Side-chain changes in a minibinder against a spider mite cystatin

The target was a cystatin domain-containing protein from Tetranychidae: MKLILVIAVCLIGASHQFRFGGWQTSDANSETIKDLAQVATEHRNSQINSLYYRTLVEIKSAKQQVVNGMKYELTLVLADTNCAKQDAGAKLCPVGQGAAKEECVYTIWVESTKEEPAVTSSSCTDL

The starting binder had 64 residues: DPEEEFLRRFAEFKRKLLPILNRTNSGRIRRRIKLKIQVGVEFYKAGIFDTRGMERLYRRLASQ

Here is the predicted structure of the unmutated complex.
Amino acid sequence: MKLILVIAVCLIGASHQFRFGGWQTSDANSETIKDLAQVATEHRNSQINSLYYRTLVEIKSAKQQVVNGMKYELTLVLADTNCAKQDAGAKLCPVGQGAAKEECVYTIWVESTKEEPAVTSSSCTDL
Amino acid sequence: DPEEEFLRRFAEFKRKLLPILNRTNSGRIRRRIKLKIQVGVEFYKAGIFDTRGMERLYRRLASQ
Repeated sequence: MKLILVIAVCLIGASHQFRFGGWQTSDANSETIKDLAQVATEHRNSQINSLYYRTLVEIKSAKQQVVNGMKYELTLVLADTNCAKQDAGAKLCPVGQGAAKEECVYTIWVESTKEEPAVTSSSCTDL
Repeated sequence: DPEEEFLRRFAEFKRKLLPILNRTNSGRIRRRIKLKIQVGVEFYKAGIFDTRGMERLYRRLASQ
């Protein structure tokens, strides 16, 4: 059993990140994924040219992969709010009826030696 | 037996970090520490960390 695992790892050593880490489904309801979704939401608001806060309304799915650290891929739904970004820390920013929504795929890398999670890619599509 | 030992050490590690997490008023700092802890957990599950690797992580986070 252990010998077979060692042989399998050796046989795929040339692509060990690809085979060793492989993407695995992650629990979209875990605290870790919720924390990463907050990182993504903060990042989205820092990129958009709007005075209004865009809030997370759904985590559709999450995947994770062991690399040098952990890499996560989150598929999120964000929605417009009528809260100014400067008021977003005031907690409650309800999503209005008919608010525009977008689906965003975020890749975030959490490396043990770096202070902050790194958004390595993001792609958003209007819903 | 080795799994039981890991769980006991991990519980002790979490208890040592709890005062640090409770002292900070910054939700962002607390989130950052939690994410690094989870990297350690995943590395342990994947066999990259053993108990010494987890202890080094605990000590580094506790010294912050």

The site combined a target helix bearing E31, D35, L36, V39 and E42, strand residues including Q64, V66, M70 and V110, and a loop running from E111 to P117. The binder faced it mainly with its second helix. All structures and binding effects described here came from prediction, not measurement. Every mutation was made in the binder, and each mutant was compared with the baseline, the best design up to that point.

The first mutant, R52S, replaced a third-helix arginine that had no steady target contact. It was predicted to be a stronger binder than the starting design and became the baseline. Serine made no steady contact either, but binder L35 gained packing on target P117, and binder K36 gained hydrogen bonds to the backbone of target E111 and S112. The benefit was probably indirect.

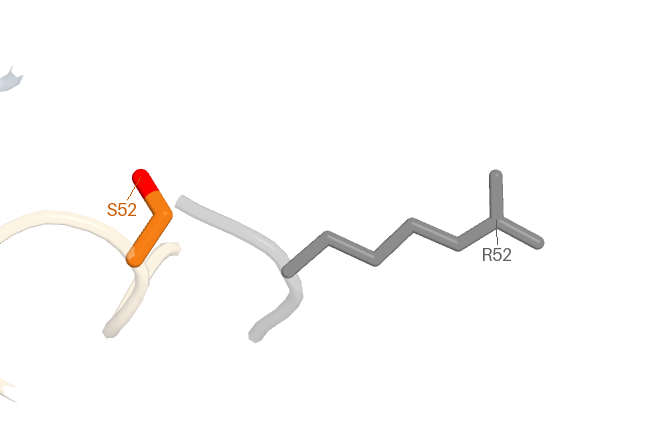
R52S, with no target residue near enough to draw; close-ups show old side chains in gray, new ones in orange and target residues in blue. Only one of the repeated predictions is pictured each time, with dashes for its possible hydrogen bonds; a bond that most other predictions lack is treated as absent in the text.

E42Q altered a second-helix glutamate that hydrogen-bonded to target Q64 and packed on M70. Its computed effect on binding was strongly unfavorable. Glutamine kept both interactions, so the contacts did not explain the loss, though the negative charge may have mattered.

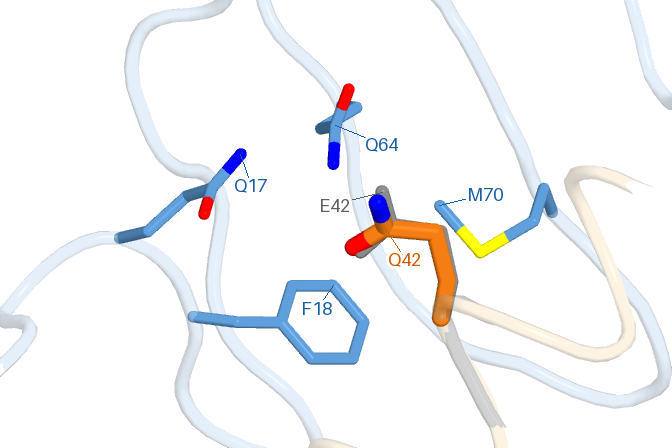
E42Q with target Q64 and M70.

K36Q and G53L came together. The lysine had hydrogen-bonded to the backbone of target E111, S112 and K114, while the glycine only grazed S112. Here the pair kept predicted binding about steady and was not retained. Glutamine lost those bonds, leucine packed on target S112, and the binder shifted. A loss and a gain may have cancelled.

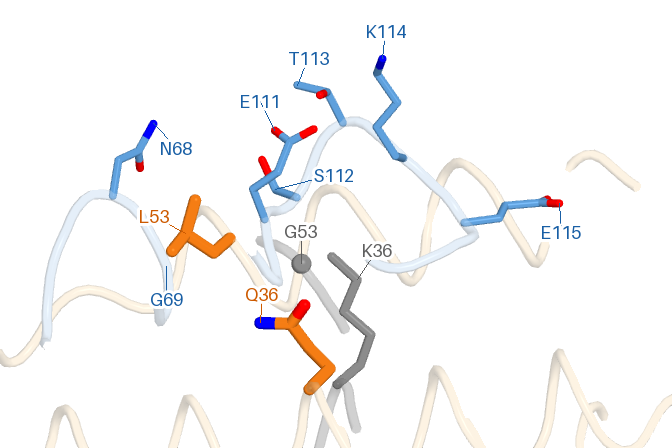
K36Q and G53L with the target loop from E111 to E115.

R32Y replaced an arginine that packed and formed salt bridges with target E115 and E116. The mutant was modelled as a roughly equal binder, leaving the baseline unchanged. In a shifted pose, tyrosine lay against target E116 and P117, suggesting that packing could stand in for charge pairing here.

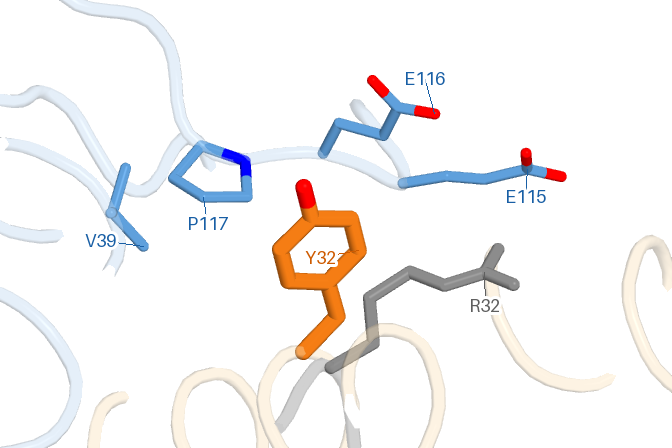
R32Y with target E115, E116 and P117.

R31E reversed the charge of an arginine that rested on target D35 and V39 and formed a salt bridge with target E42. The predicted effect was very unfavorable. The bridge vanished, the pose moved, and glutamate sat near target D35, where like charges probably repelled.

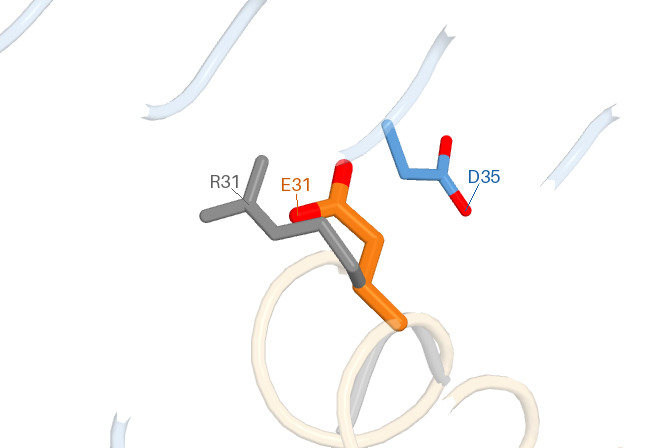
R31E with target D35.

G53T changed the third-helix glycine that brushed target S112. It lowered computed binding sharply. Threonine found no steady contact, and the displaced binder lost its L35 packing on target P117 and its R56 packing on target T113. Branching next to the backbone may have fitted this helical position poorly.

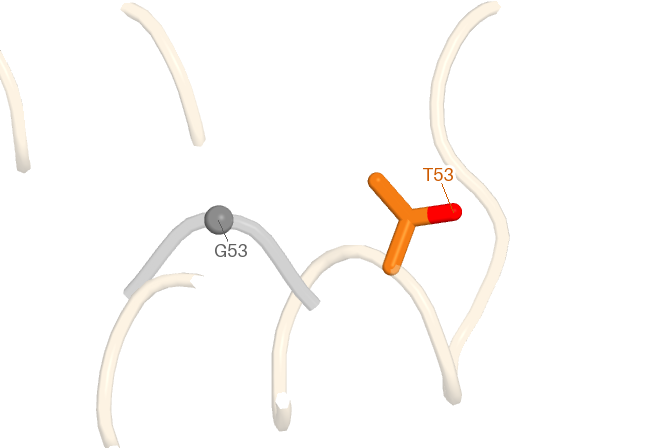
G53T, with no target residue near enough to draw.

K34R exchanged a lysine that formed salt bridges with target E31 and D35. The mutant was predicted to bind more strongly and became the baseline. Arginine kept both bridges and added packing on target E31, while the adjusted pose brought binder L35 against target D35. Its broad, flat guanidinium group probably covered this acidic pair better.

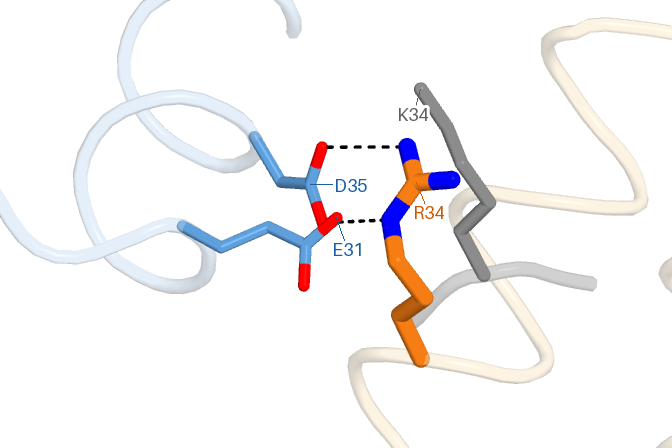
K34R with target E31 and D35.

L35Q was paired with I48V. The leucine had packed on target D35, L36 and P117, and the isoleucine, in a binder loop, had scarcely reached target V66. The modelled effect was strongly unfavorable. Glutamine only skimmed the leucine's partners, valine remained marginal, and binder R34 lost its bridge to target E31. Putting a polar group into a hydrophobic contact was the likelier cause, although neither mutation was tested alone.

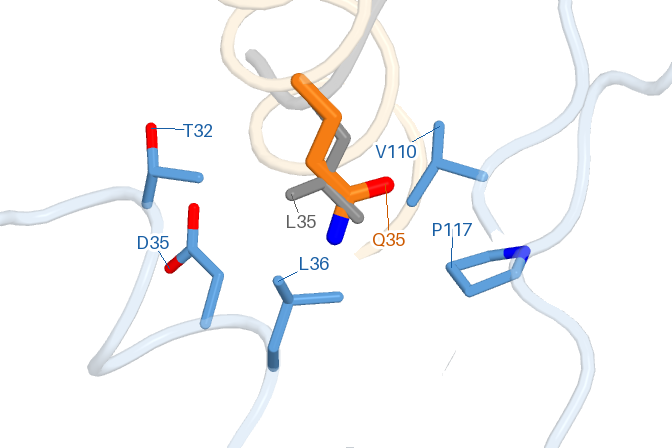
L35Q with target D35, L36 and P117.

V39I enlarged a binder valine that packed on target M70 and V110. It lowered predicted binding. Isoleucine touched the same residues, but binder L35 lost its packing on target D35, so the extra carbon may have crowded an already filled space.

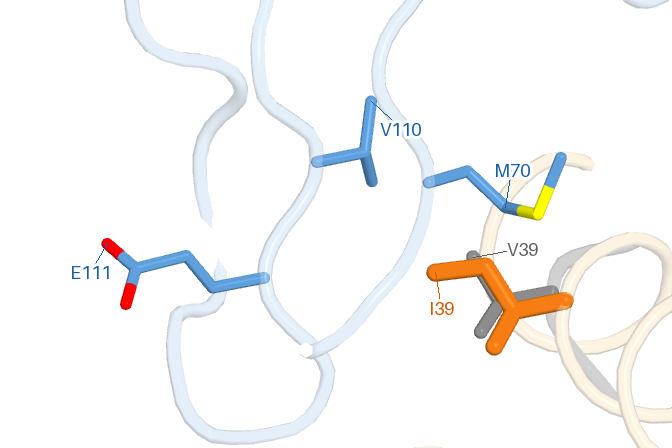
V39I with target M70 and V110.

The next mutant combined I48V with G53E, at residues that had lightly touched target V66 and S112, respectively. It was computed to be a weaker binder. Valine had no steady contact. Glutamate packed on target S112 and hydrogen-bonded to its backbone, but binder K36 lost its own bond there. Added negative charge near an acidic loop may have hurt, though the valine could have contributed.

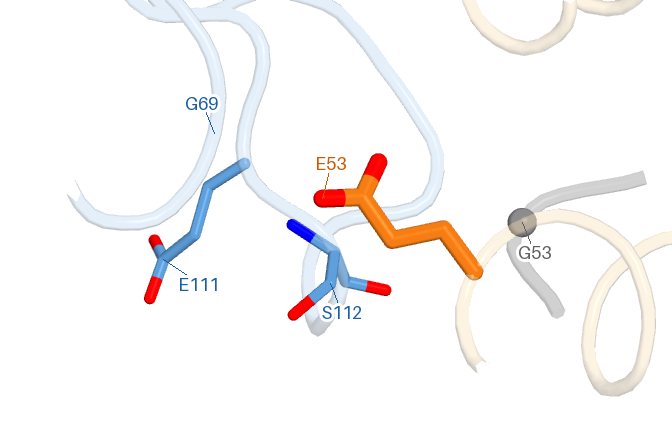
G53E with target G69, E111 and S112.

A46N and F49L changed an alanine that packed on target V66 and a loop phenylalanine without steady target contact. Their joint predicted effect was very unfavorable. Asparagine hardly reached V66, leucine made no lasting contact, and the shifted binder lost interactions with target E116 and P117. Either a polar group beside V66 or altered packing within the binder could have been responsible.

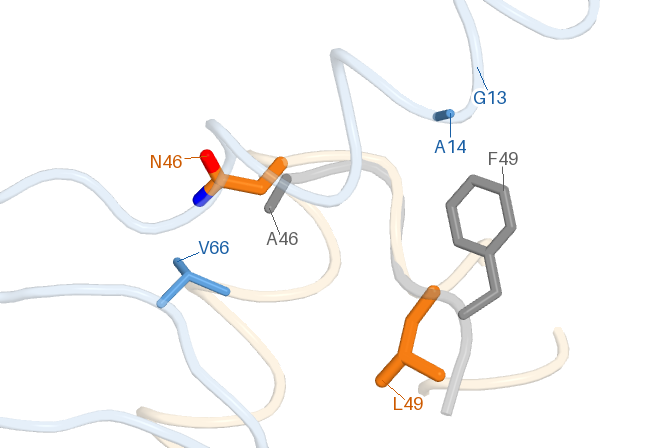
A46N and F49L with target G13, A14 and V66.

R31D returned to the arginine that lay on target D35 and V39 and paired with target E42. Here modelled binding fell steeply. Aspartate pressed against target D35, the bridge was lost, and binder R34 also let go of target E31. As with glutamate, repulsion was the likely reason.

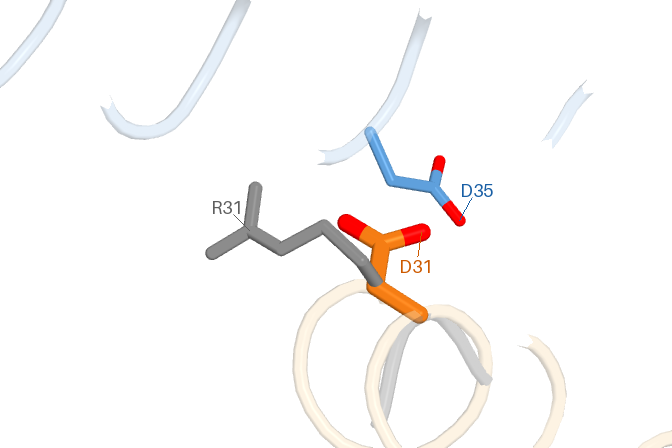
R31D with target D35.

S52Q lengthened a serine that, in this baseline, just brushed target S112. The mutant was a weaker binder in the prediction. Glutamine made no steady contact, and binder L35 and K36 lost their links to target P117 and E111. Since serine had also outperformed arginine, a small residue probably let the binder settle better against the loop.

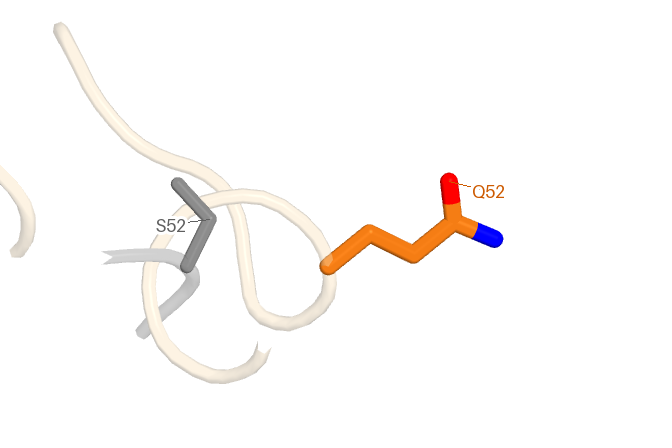
S52Q, with no target residue near enough to draw.

Y44W replaced a second-helix tyrosine that had no steady target contact. Its computed effect was essentially null, and the baseline stayed. Tryptophan did not engage the target either, which probably explained the indifference.

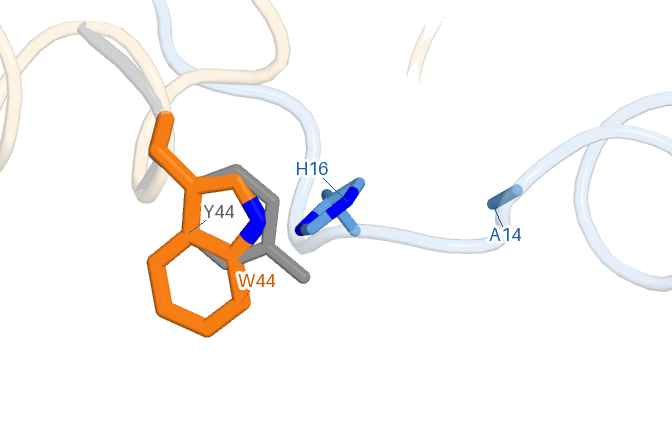
Y44W with target A14 and H16.

R31K and K36E changed the arginine that paired with target E42 and the lysine that bonded to the backbone of the target loop. Together they greatly lowered predicted binding. K31 packed on target D35 but made no salt bridge, and E36 merely grazed target S112. Lysine's shorter reach and an acid facing an acidic loop were both plausible causes, and this mutant could not separate them.

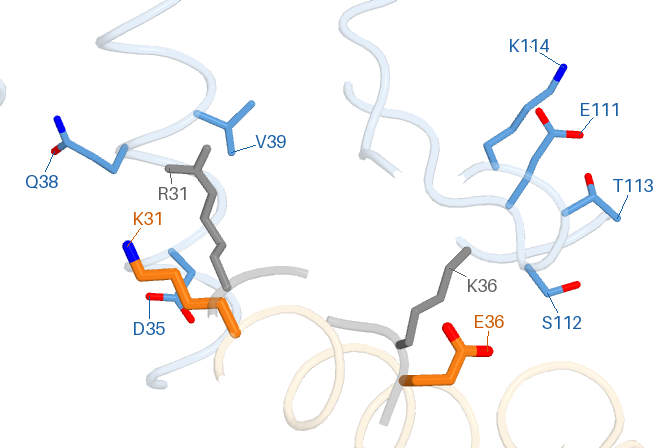
R31K and K36E with target D35, Q38, V39 and E111 to K114.

A46V enlarged the alanine resting on target V66. The mutant was predicted to bind about as well as the baseline and was not kept. Valine preserved the contact, suggesting that either small nonpolar side chain sufficed.

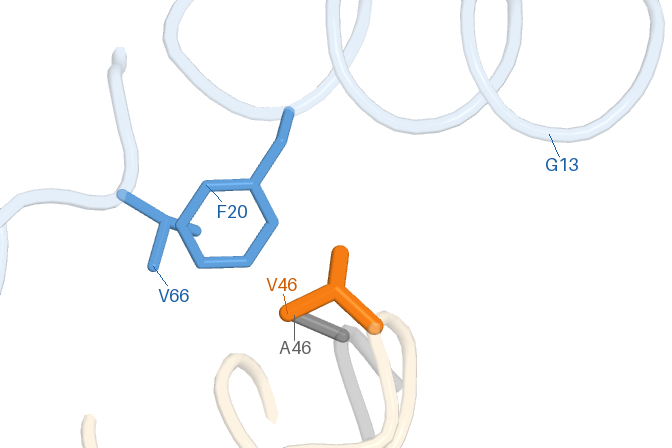
A46V with target G13, F20 and V66.

Y44F removed the hydroxyl from the tyrosine that lacked a steady target partner. The modelled effect was close to null, so tyrosine stayed. Phenylalanine also made no lasting contact, consistent with a position outside the working interface.

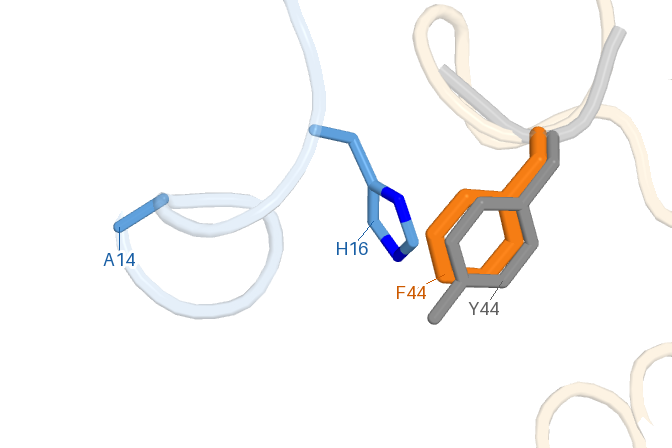
Y44F with target A14 and H16.

E3D and R31Q combined a change in the first helix, where glutamate had no steady target contact, with replacement of the arginine bridging to target E42. Here computed binding dropped markedly. D3 likewise made no contact. Q31 packed on target D35 and hydrogen-bonded to its backbone, but the salt bridge was gone. That loss, shared by every replacement at position 31, was the more probable cause.

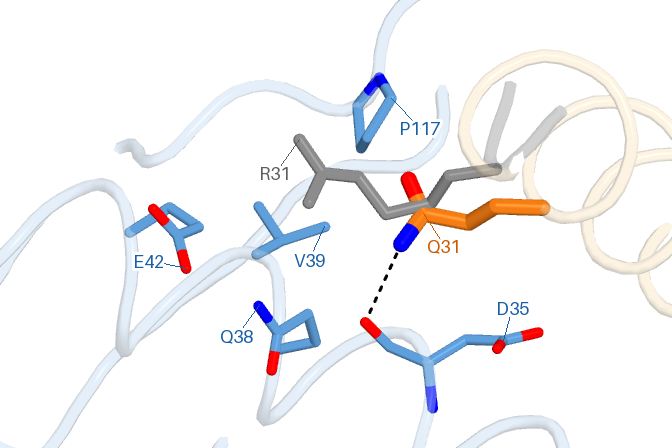
R31Q with target D35, Q38, V39 and E42.

R32L and L35I changed the arginine bridging to target E115 and E116 and the leucine packed on target D35, L36 and P117. The mutant was predicted to be a stronger binder and became the baseline. L32 packed on target E116 and P117, I35 kept the leucine's partners, and binder V39 reached target Y72 as the pose shifted. Better nonpolar packing around P117 may have outweighed the lost bridges and binder K36's lost bonds to target E111 and S112. Neither mutation could be credited alone.

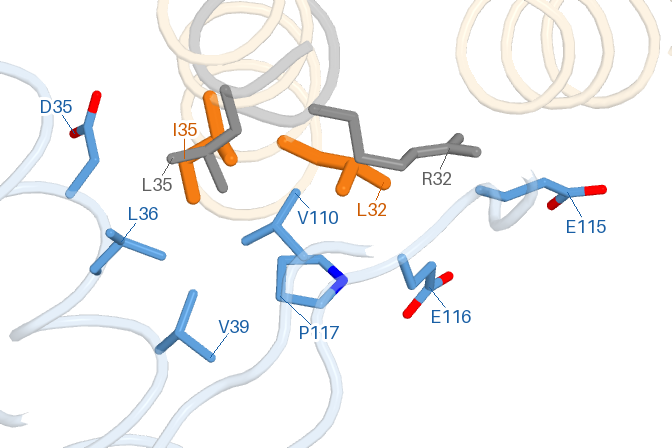
R32L and L35I with target D35, L36, E116 and P117.

That mutant was the best design overall. It carried R52S, K34R, R32L and L35I, and was predicted to bind far better than the start, with a confidently modelled interface.

Its sequence was: DPEEEFLRRFAEFKRKLLPILNRTNSGRIRRLIRIKIQVGVEFYKAGIFDTSGMERLYRRLASQ

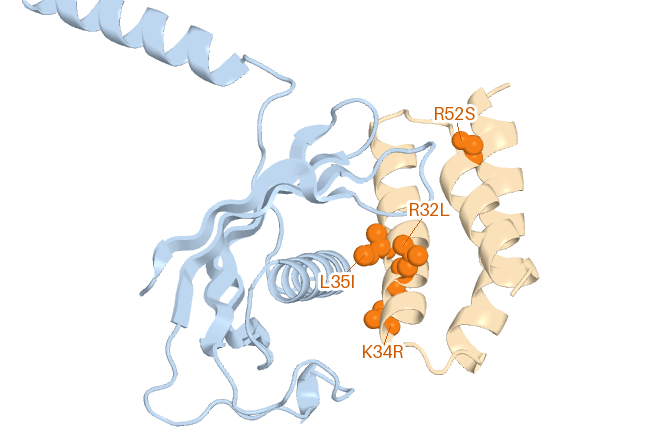
The final complex, with the target in pale blue, the binder in pale orange and side chains that differ from the start as orange spheres.

The predictions favored arginine at binder positions 31 and 34, pairing with E42, E31 and D35 on the target helix. Beside them they favored nonpolar packing: leucine 32 with isoleucine 35 around target P117 and L36, valine 39 on target V110 and Y72, and alanine or valine at 46 on target V66. Binder position 42 did better with glutamate than glutamine against target Q64. Along the target loop, the best design kept binder K36 bonded to the backbone, with a small serine at 52 and glycine at 53.

The predictions argued against replacing binder R31, especially with an acid, and against isoleucine at 39, long side chains at 52 and threonine at 53. Polar residues at 35 and 46 and acids at 36 and 53 also looked unfavorable, though they were seen only in double mutants. Exchanging aromatic residues at binder position 44 made little predicted difference.